# Fitting an antibody to the helices and loops of MarA

This site poses a problem of mixed chemistry: greasy side chains lie beside charged ones on helices, next to a long loop containing prolines, branched hydrocarbons and polar groups. A binder must cover nonpolar surface without leaving buried polar atoms short of partners. The target is the multiple antibiotic resistance protein MarA, and the binder is an antibody Fv.

Target sequence: MDIQAACMHQLMLWIEDNIEQRLTLETVARRAGYSQWHLQRMFRHHTGIALGSYIRERKLTASAIALMNGHMPLMEIAIKYGFESQQTWCRTFRRMYDLPPGAFRRKYHHSLPAIDGPTSLLILQPQTRQAA

Starting binder: VH: EVQLVESGGGLVQPGRSLRLSCTASGFFVLLHAMDWVRQAPGKGLEWVAEIAIKIYGYHTEYAESVKGRFTISRDDSKSIVYLQMNSLRTEDTALYYCTRRNNIRTSGSYGVTLDVWGKGTTVTVSS VL: DIQMTQSPSSVSASVGDRVTITCRASQSIGSNLNWYQQKPGKAPKLLIYKASNLQSGVPSRFSGSGSGTDFTLTISSLQPEDFASYFCQQYLRWPLTFGGGTKVEME

A model of the two together, with the target as the first chain:
């Protein structure tokens, strides 16, 4: 793994550890020590996806876990993961999971304590690939 | 290229322990659940264990035949998955494959596959 | 546990033949079924996912059908490289379970 690929790997680990933080492109670039433009180019080169899209998808995944694990009100989840409104979160969530957050919670709320099959862990994995 | 390489197999006596390692390259292992599947000589495939990703608290599942004896774990910073096998029995003799779980979005649902396999490492439990 | 029963256990066939392999689940699994190919001395290779979806890089002569409990893998015109064992696998519930396999061999 080359130095840039290793840096992108460490950034992804850091993003996963800090998913509840404010993760704008500016904030992430400052943390990583690169300009926004350079970081976005490196990330796309090594992962095949845009950095903004990666962060958004991971935040949606985290919000799905929050729906499954507890009783936090939907508005609070939307705020916690940085969505502008509950309405925006619901629209984006439905696009990814084909269910609005409320219906998703009703279907999967008890799933982690009573996981009964691989489909109970249906959280989208971002499509990534070896950079050329 | 995307690749999984297993190691740590060997010949051991019943009751002993082995630790298998699976080194992943060419993809970001932190994004995937990872599995072990075994195949006894001349037999079919038997799923052994899975470990989920960090966001699921690294949730694990085991086949009943190995529960309590085997432990799956992962080190995402090193891109390695482990299978600790304790109290080995002759019926654990098999070729052990490391596999990558891939979730593929389809219309209205998801496909859940084992889409990348290593070449396997052989474990022989014999007195 | 969900048992997966494959039939036949083996098929003798010639290049160009149409080969059909069936897989039956002990309970409904919807479309939560994959098919794998395994050549001697090699790791399994994913062919079909979610009953009927062709994995990238897999020739179009392979197709899958079925839902619920009865599933079929079809090879429309057998090629020399298709002599191998084929396994179905359900993923609806833990444990993941595989069929016993079908060996397709040269007549």
């Amino acid at each position: 793994m080359d130095i840039q690929a290793a840096c992108m790997h460490q950034l992804m680990l850091w993003i996963e550890d800090n998913i509840e933080q404010r993760l704008t492109l500016e904030t992430v670039a400052r943390r990583a020590g690169y300009s926004q433009w350079h970081l976005q180019r490196m990330f796309r080169h090594h992962t095949g996806i845009a950095l903004g899209s990666y962060i958004r998808e991971r935040k949606l995944t985290a919000s799905a876990i929050a729906l499954m694990n507890g009783h936090m009100p939907l508005m609070e989840i939307a705020i916690k993961y940085g969505f502008e409104s509950q309405q925006t979160w619901c629209r984006t969530f439905r696009r990814m999971y084909d269910l609005p957050p409320g219906a998703f919670r009703r279907k999967y709320h008890h799933s982690l304590p009573a996981i009964d099959g691989p489909t109970s862990l249906l959280i989208l994995q971002p499509q990534t690939r070896q950079a050329a | 290229e995307v690749q999984l390489v297993e190691s740590g197999g060997g010949l051991v006596q019943p009751g002993r322990s082995l630790r298998l390692s699976c080194t992943a390259s060419g993809f970001f292992v932190l994004l995937h659940a990872m599995d072990w599947v075994r195949q006894a000589p001349g037999k079919g495939l038997e799923w052994v264990a899975e470990i989920a990703i960090k966001i699921y608290g690294y949730h694990t599942e085991y086949a009943e035949s190995v529960k309590g004896r085997f432990t799956i774990s992962r080190d995402d910073s090193k891109s390695i998955v482990y299978l600790q096998m304790n109290s080995l029995r002759t019926e654990d003799t098999a070729l052990y494959y490391c596999t990558r779980r891939n979730n593929i979005r389809t219309s209205g649902s998801y496909g859940v596959t084992l889409d990348v396999w290593g070449k396997g490492t052989t474990v022989t439990v014999s007195s | 546990d969900i048992q997966m029963t494959q039939s036949p256990s083996s098929v003798s066939a010639s290049v160009g033949d149409r080969v059909t392999i069936t897989c039956r689940a002990s309970q409904s699994i919807g479309s939560n079924l994959n098919w794998y190919q395994q050549k001697p001395g090699k790791a399994p290779k994913l062919l079909i996912y979610k009953a009927s979806n062709l994995q990238s890089g897999v020739p179009s002569r392979f197709s899958g059908s079925g839902s619920g409990t009865d599933f079929t893998l079809t090879i429309s015109s057998l090629q020399p490289e298709d002599f191998a064992s084929y396994f179905c696998q359900q993923y609806l519930r833990w444990p993941l379970t595989f069929g016993g396999g079908t060996k397709v061999e040269m007549e």

All structures and binding outcomes here are computed, and none is measured. Numbering runs sequentially along each chain rather than by an antibody scheme. Binder residues are marked heavy or light, and each variant is compared with the reference, the best design so far.

## Heavy F28L

Heavy F28, in CDR-H1, rests against target H9, M12 and T47. What would you anticipate from leucine here?

A predicted decline. Leucine cannot be placed reliably, so its contacts are unknown. Possibly it covers this patch less well than a broad ring.

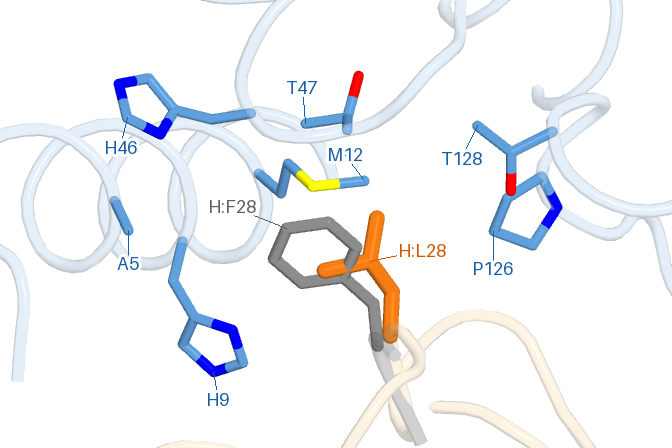
Heavy F28L near target H9, M12 and T47, with the old side chain gray, the new one orange and target residues blue. These views use one predicted model apiece and draw its polar contacts as dashes; the text counts only contacts that most of the models share.

## Heavy Y110V

Heavy Y110, in CDR-H3, touches target L122 and hydrogen-bonds to the backbone of target M96. Would the valine variant outcompete the reference?

Plausibly not; they are predicted to be evenly matched, and tyrosine stays. Valine meets target L121 in a shifted pose. Heavy N102 gains a hydrogen bond to target Q125 and heavy R105 a salt bridge to target E57, perhaps offsetting the losses.

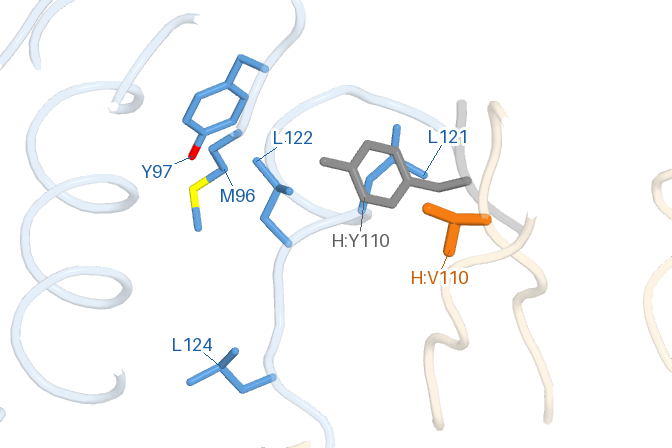
Heavy Y110V with target M96, L121 and L122.

## Heavy L30V

Heavy L30, in CDR-H1, lies against target M12, L13 and E16. Is binding up, down or flat with valine?

Down, by prediction. The variant's geometry is uncertain, but the shorter side chain may struggle to reach this helix.

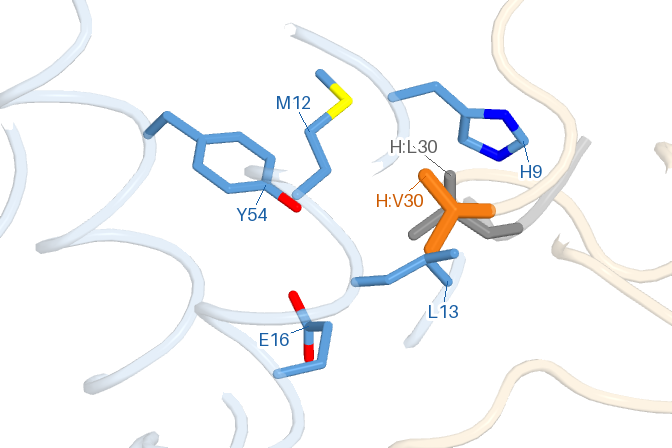
Heavy L30V with target M12, L13 and E16.

## Light W94L

Light W94, in CDR-L3, leans on target I115. What is your call on leucine: keep, cut or indifferent?

Indifferent; modelled binding is flat, so tryptophan remains. Leucine only grazes target D116, but a new hydrogen bond between heavy N103 and target S120 may compensate.

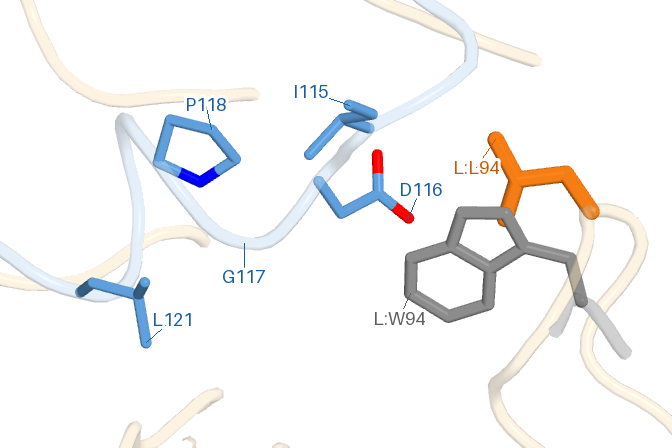
Light W94L with target I115 and D116.

## Heavy A52Q

Heavy A52, in CDR-H2, has no consistent contact with MarA. Does glutamine raise binding?

It does, in the prediction, and this variant becomes the reference. Glutamine just brushes target T119, while heavy V112 gains contact with target D116. The benefit may be indirect, through a better fit against the target loop.

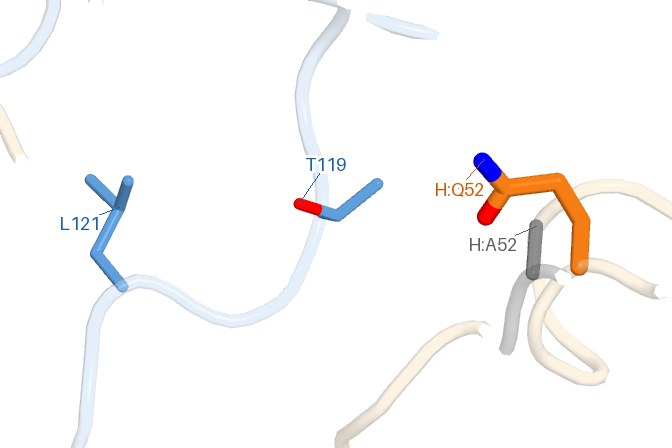
Heavy A52Q with target T119 and L121.

## Heavy G26L

Heavy G26, in CDR-H1, scarcely reaches target Q127. What do you expect from a swap to leucine?

A computed improvement, so the reference now carries heavy G26L+A52Q. Leucine only skims target P126, which hardly explains the gain. Replacing flexible glycine might steady the binder's loop.

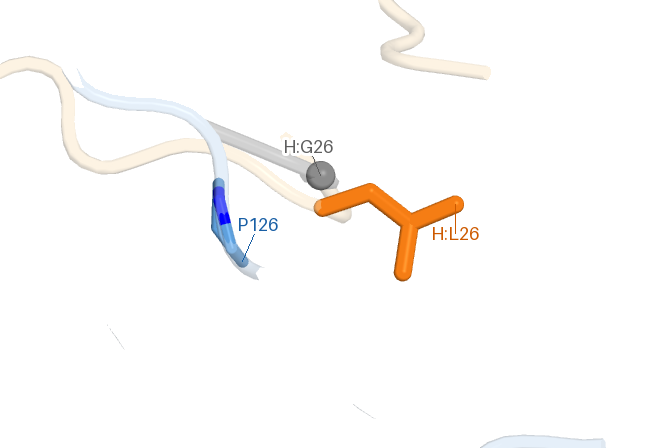
Heavy G26L with target P126.

## Heavy Y56E

Heavy Y56, in CDR-H2, sits against target I65 and P118 and hydrogen-bonds to the latter's backbone. Would a glutamate variant beat the reference?

No, it is predicted to lose. Glutamate touches and hydrogen-bonds to target T119, while heavy N103 loses its own bond to that residue. A carboxylate probably makes a poor substitute for a ring on nonpolar surface.

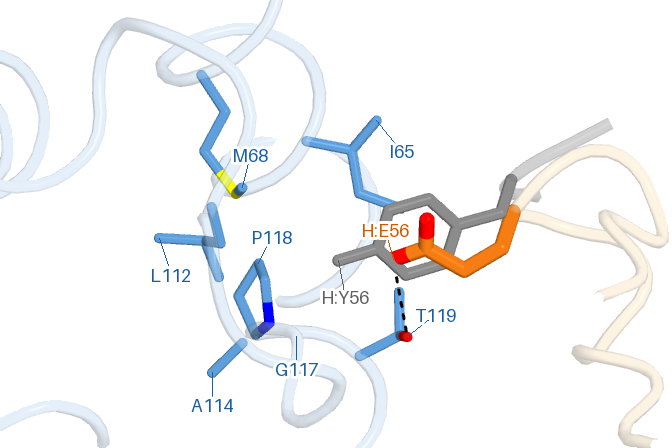
Heavy Y56E with target I65, P118 and T119.

## Heavy S107P

Heavy S107, in CDR-H3, has no regular partner on the target. Up, down or flat with proline?

Predicted binding is flat, and serine stays. Proline finds no partner either, which may explain the tolerance, although heavy F28 loses touch with target P126.

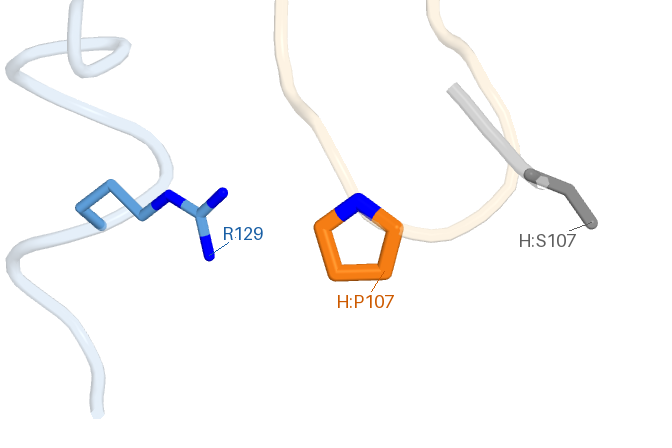
Heavy S107P with target R129, the old binder overlaid on the new pose.

## Heavy N103L

Heavy N103, in CDR-H3, hydrogen-bonds to target T119 and the backbone of target G117. Keep, cut or indifferent on leucine?

Cut; predicted binding worsens greatly. Leucine settles against target L121 and Q125, the binder shifts, and heavy R105 loses its hydrogen bond to the target R95 backbone. The small polar amide may suit this loop in a way hydrocarbon cannot.

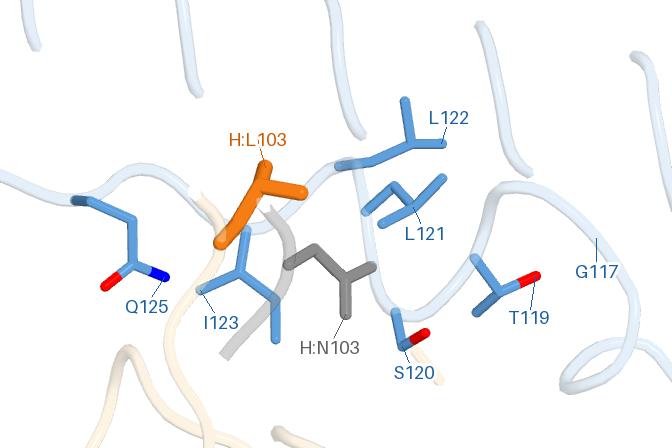
Heavy N103L with target G117, T119, L121 and Q125.

## Heavy L31Q

Heavy L31, in CDR-H1, nestles among target Y54, R58 and L124, with a backbone hydrogen bond to target S120. Does glutamine strengthen binding?

It does not; computed binding falls sharply. The pose changes and glutamine lies against target M12 instead. Its amide probably fits poorly among the ring and carbon chains that surround leucine.

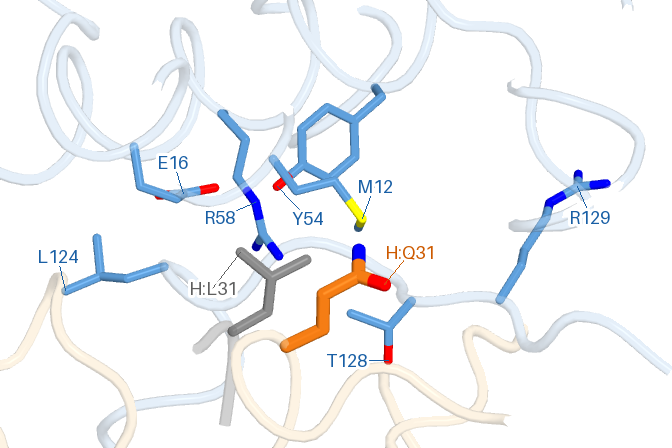
Heavy L31Q with target M12, Y54, R58 and L124.

## Heavy L31E

The reference keeps heavy L31 against target Y54, R58 and L124. What would you anticipate from glutamate?

A large predicted decline. In a displaced pose, glutamate touches target M12 and forms a salt bridge with target R129 rather than R58. That ion pair apparently cannot repay the loss of leucine's nonpolar fit.

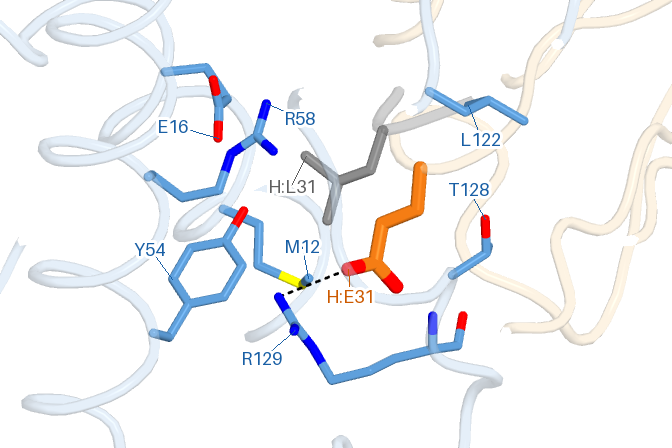
Heavy L31E with target M12, R58 and R129.

## Light W94D

In the current reference, light W94 covers target P113, A114 and I115. Would an aspartate variant compete better for MarA?

No, it is expected to lose badly. Aspartate makes no lasting contact, the binder moves, and heavy I55 parts from target T61. Since leucine is tolerated in the starting design, the likely problem is a short, charged group facing nonpolar residues.

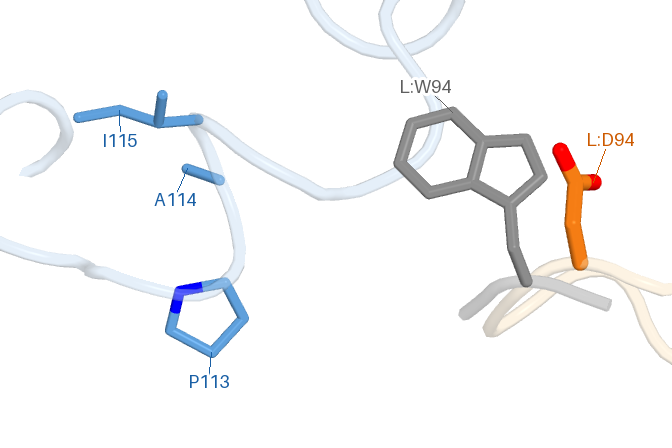
Light W94D with target P113, A114 and I115.

## Heavy L31Y

This swap puts tyrosine where heavy L31 meets target Y54, R58 and L124. Does binding go up, go down or stay flat?

Down, as modelled. Tyrosine contacts target E16, Y54, R58 and L121, hydrogen-bonding to E16 and Y54. However, the pose shifts, separating heavy F28 from target M12 and P126. The larger ring seems to fit at its neighbors' expense.

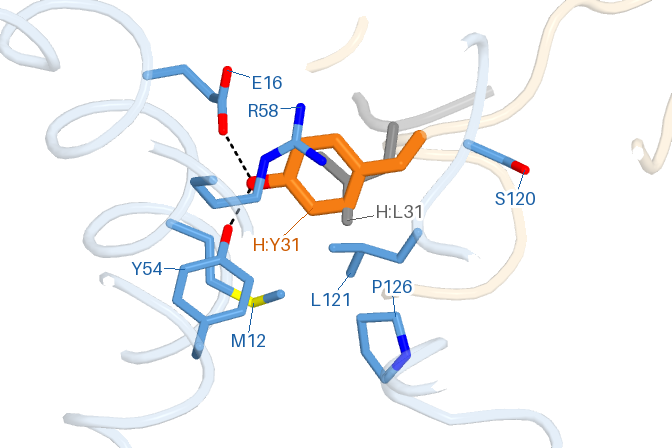
Heavy L31Y with target E16, Y54, R58 and L121.

## Heavy V29L

Heavy V29, in CDR-H1, makes no sustained contact with MarA. What is your call on leucine?

Keep; predicted binding improves, and the swap joins the reference. Leucine does not engage the target either. Elsewhere, heavy V2, K54 and Y110 gain packing against target Q125, D17 and P118, respectively, while heavy V112 leaves target I115. An adjustment within the antibody may be responsible.

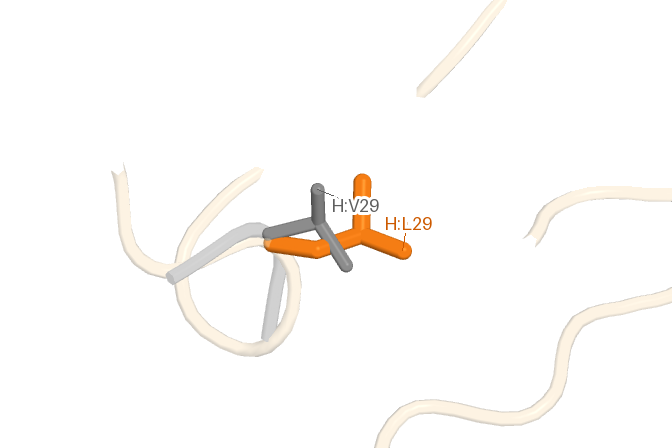
Heavy V29L, with no target residue near enough to draw.

## Heavy L31I

Heavy L31 still lies among target Y54, R58 and L124. Does its isomer, isoleucine, raise binding?

No, it lowers predicted binding. Isoleucine retains target Y54 and L124 but misses R58, and heavy Y110 loses target P118. With hydrophobicity similar, the position of the branch probably matters.

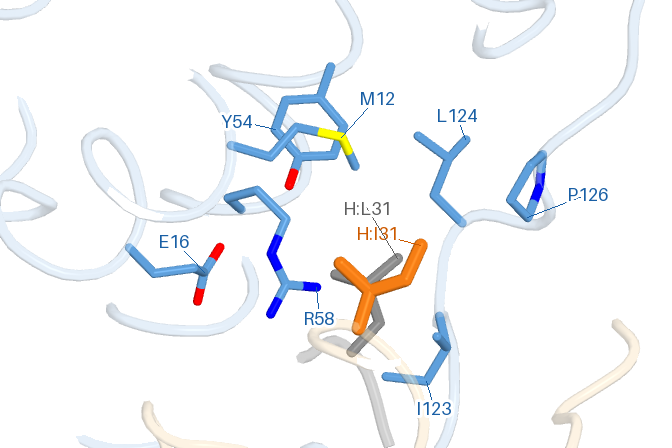
Heavy L31I with target Y54, R58 and L124.

## Heavy N103L

In the present reference, heavy N103 only brushes the target loop from G117 to L121. What would you expect from leucine in this setting?

A steep predicted decline. The pose shifts, leucine makes a backbone hydrogen bond to target Q127, and heavy F28 loses target L124 and P126. Asparagine has no clear hydrogen bond to MarA in this reference, so its role may lie in shaping CDR-H3 beside the target loop.

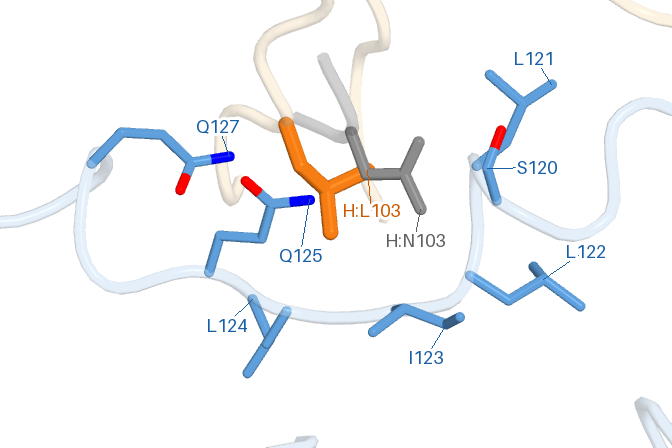
Heavy N103L with target S120, L121, L124 and Q127.

## Heavy G26L+V29L+A52Q

The best design overall carries these swaps and is predicted to bind far better than the start, with a confidently modelled interface.

Final binder: VH: EVQLVESGGGLVQPGRSLRLSCTASLFFLLLHAMDWVRQAPGKGLEWVAEIQIKIYGYHTEYAESVKGRFTISRDDSKSIVYLQMNSLRTEDTALYYCTRRNNIRTSGSYGVTLDVWGKGTTVTVSS VL: DIQMTQSPSSVSASVGDRVTITCRASQSIGSNLNWYQQKPGKAPKLLIYKASNLQSGVPSRFSGSGSGTDFTLTISSLQPEDFASYFCQQYLRWPLTFGGGTKVEME

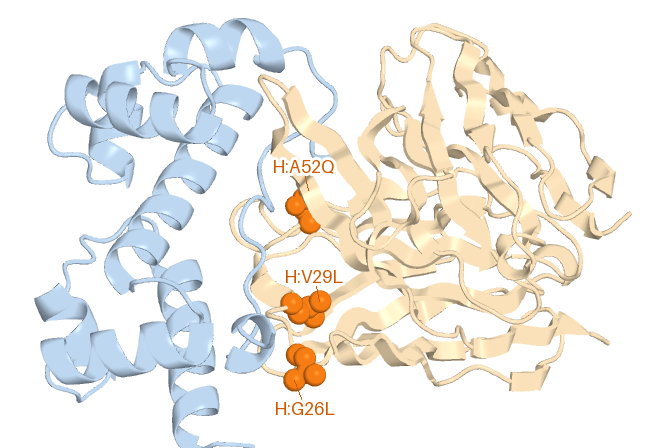
The whole final complex, with MarA pale blue, the binder pale orange and the side chains of heavy G26L+V29L+A52Q as orange spheres.

The predictions favor a closely fitted nonpolar CDR-H1: a ring at heavy 28 against target H9, M12 and T47, leucine at heavy 30 against target M12 and L13, and leucine specifically at heavy 31 among target Y54, R58 and L124. They also favor tyrosine at heavy 56 near target I65, asparagine at heavy 103, and a sizable hydrophobic residue at light 94.

Heavy I55 adds packing around target T61, A62 and I65, and heavy K54 and R105 form salt bridges with target D17 and D98, though no variant tests them. The predicted gains come from larger side chains at heavy 26, 29 and 52, which have little direct contact.

The swaps to avoid, by these predictions, are acids at heavy 31, heavy 56 or light 94, smaller residues at heavy 28 or 30, added polarity or altered shape at heavy 31, and leucine at heavy 103.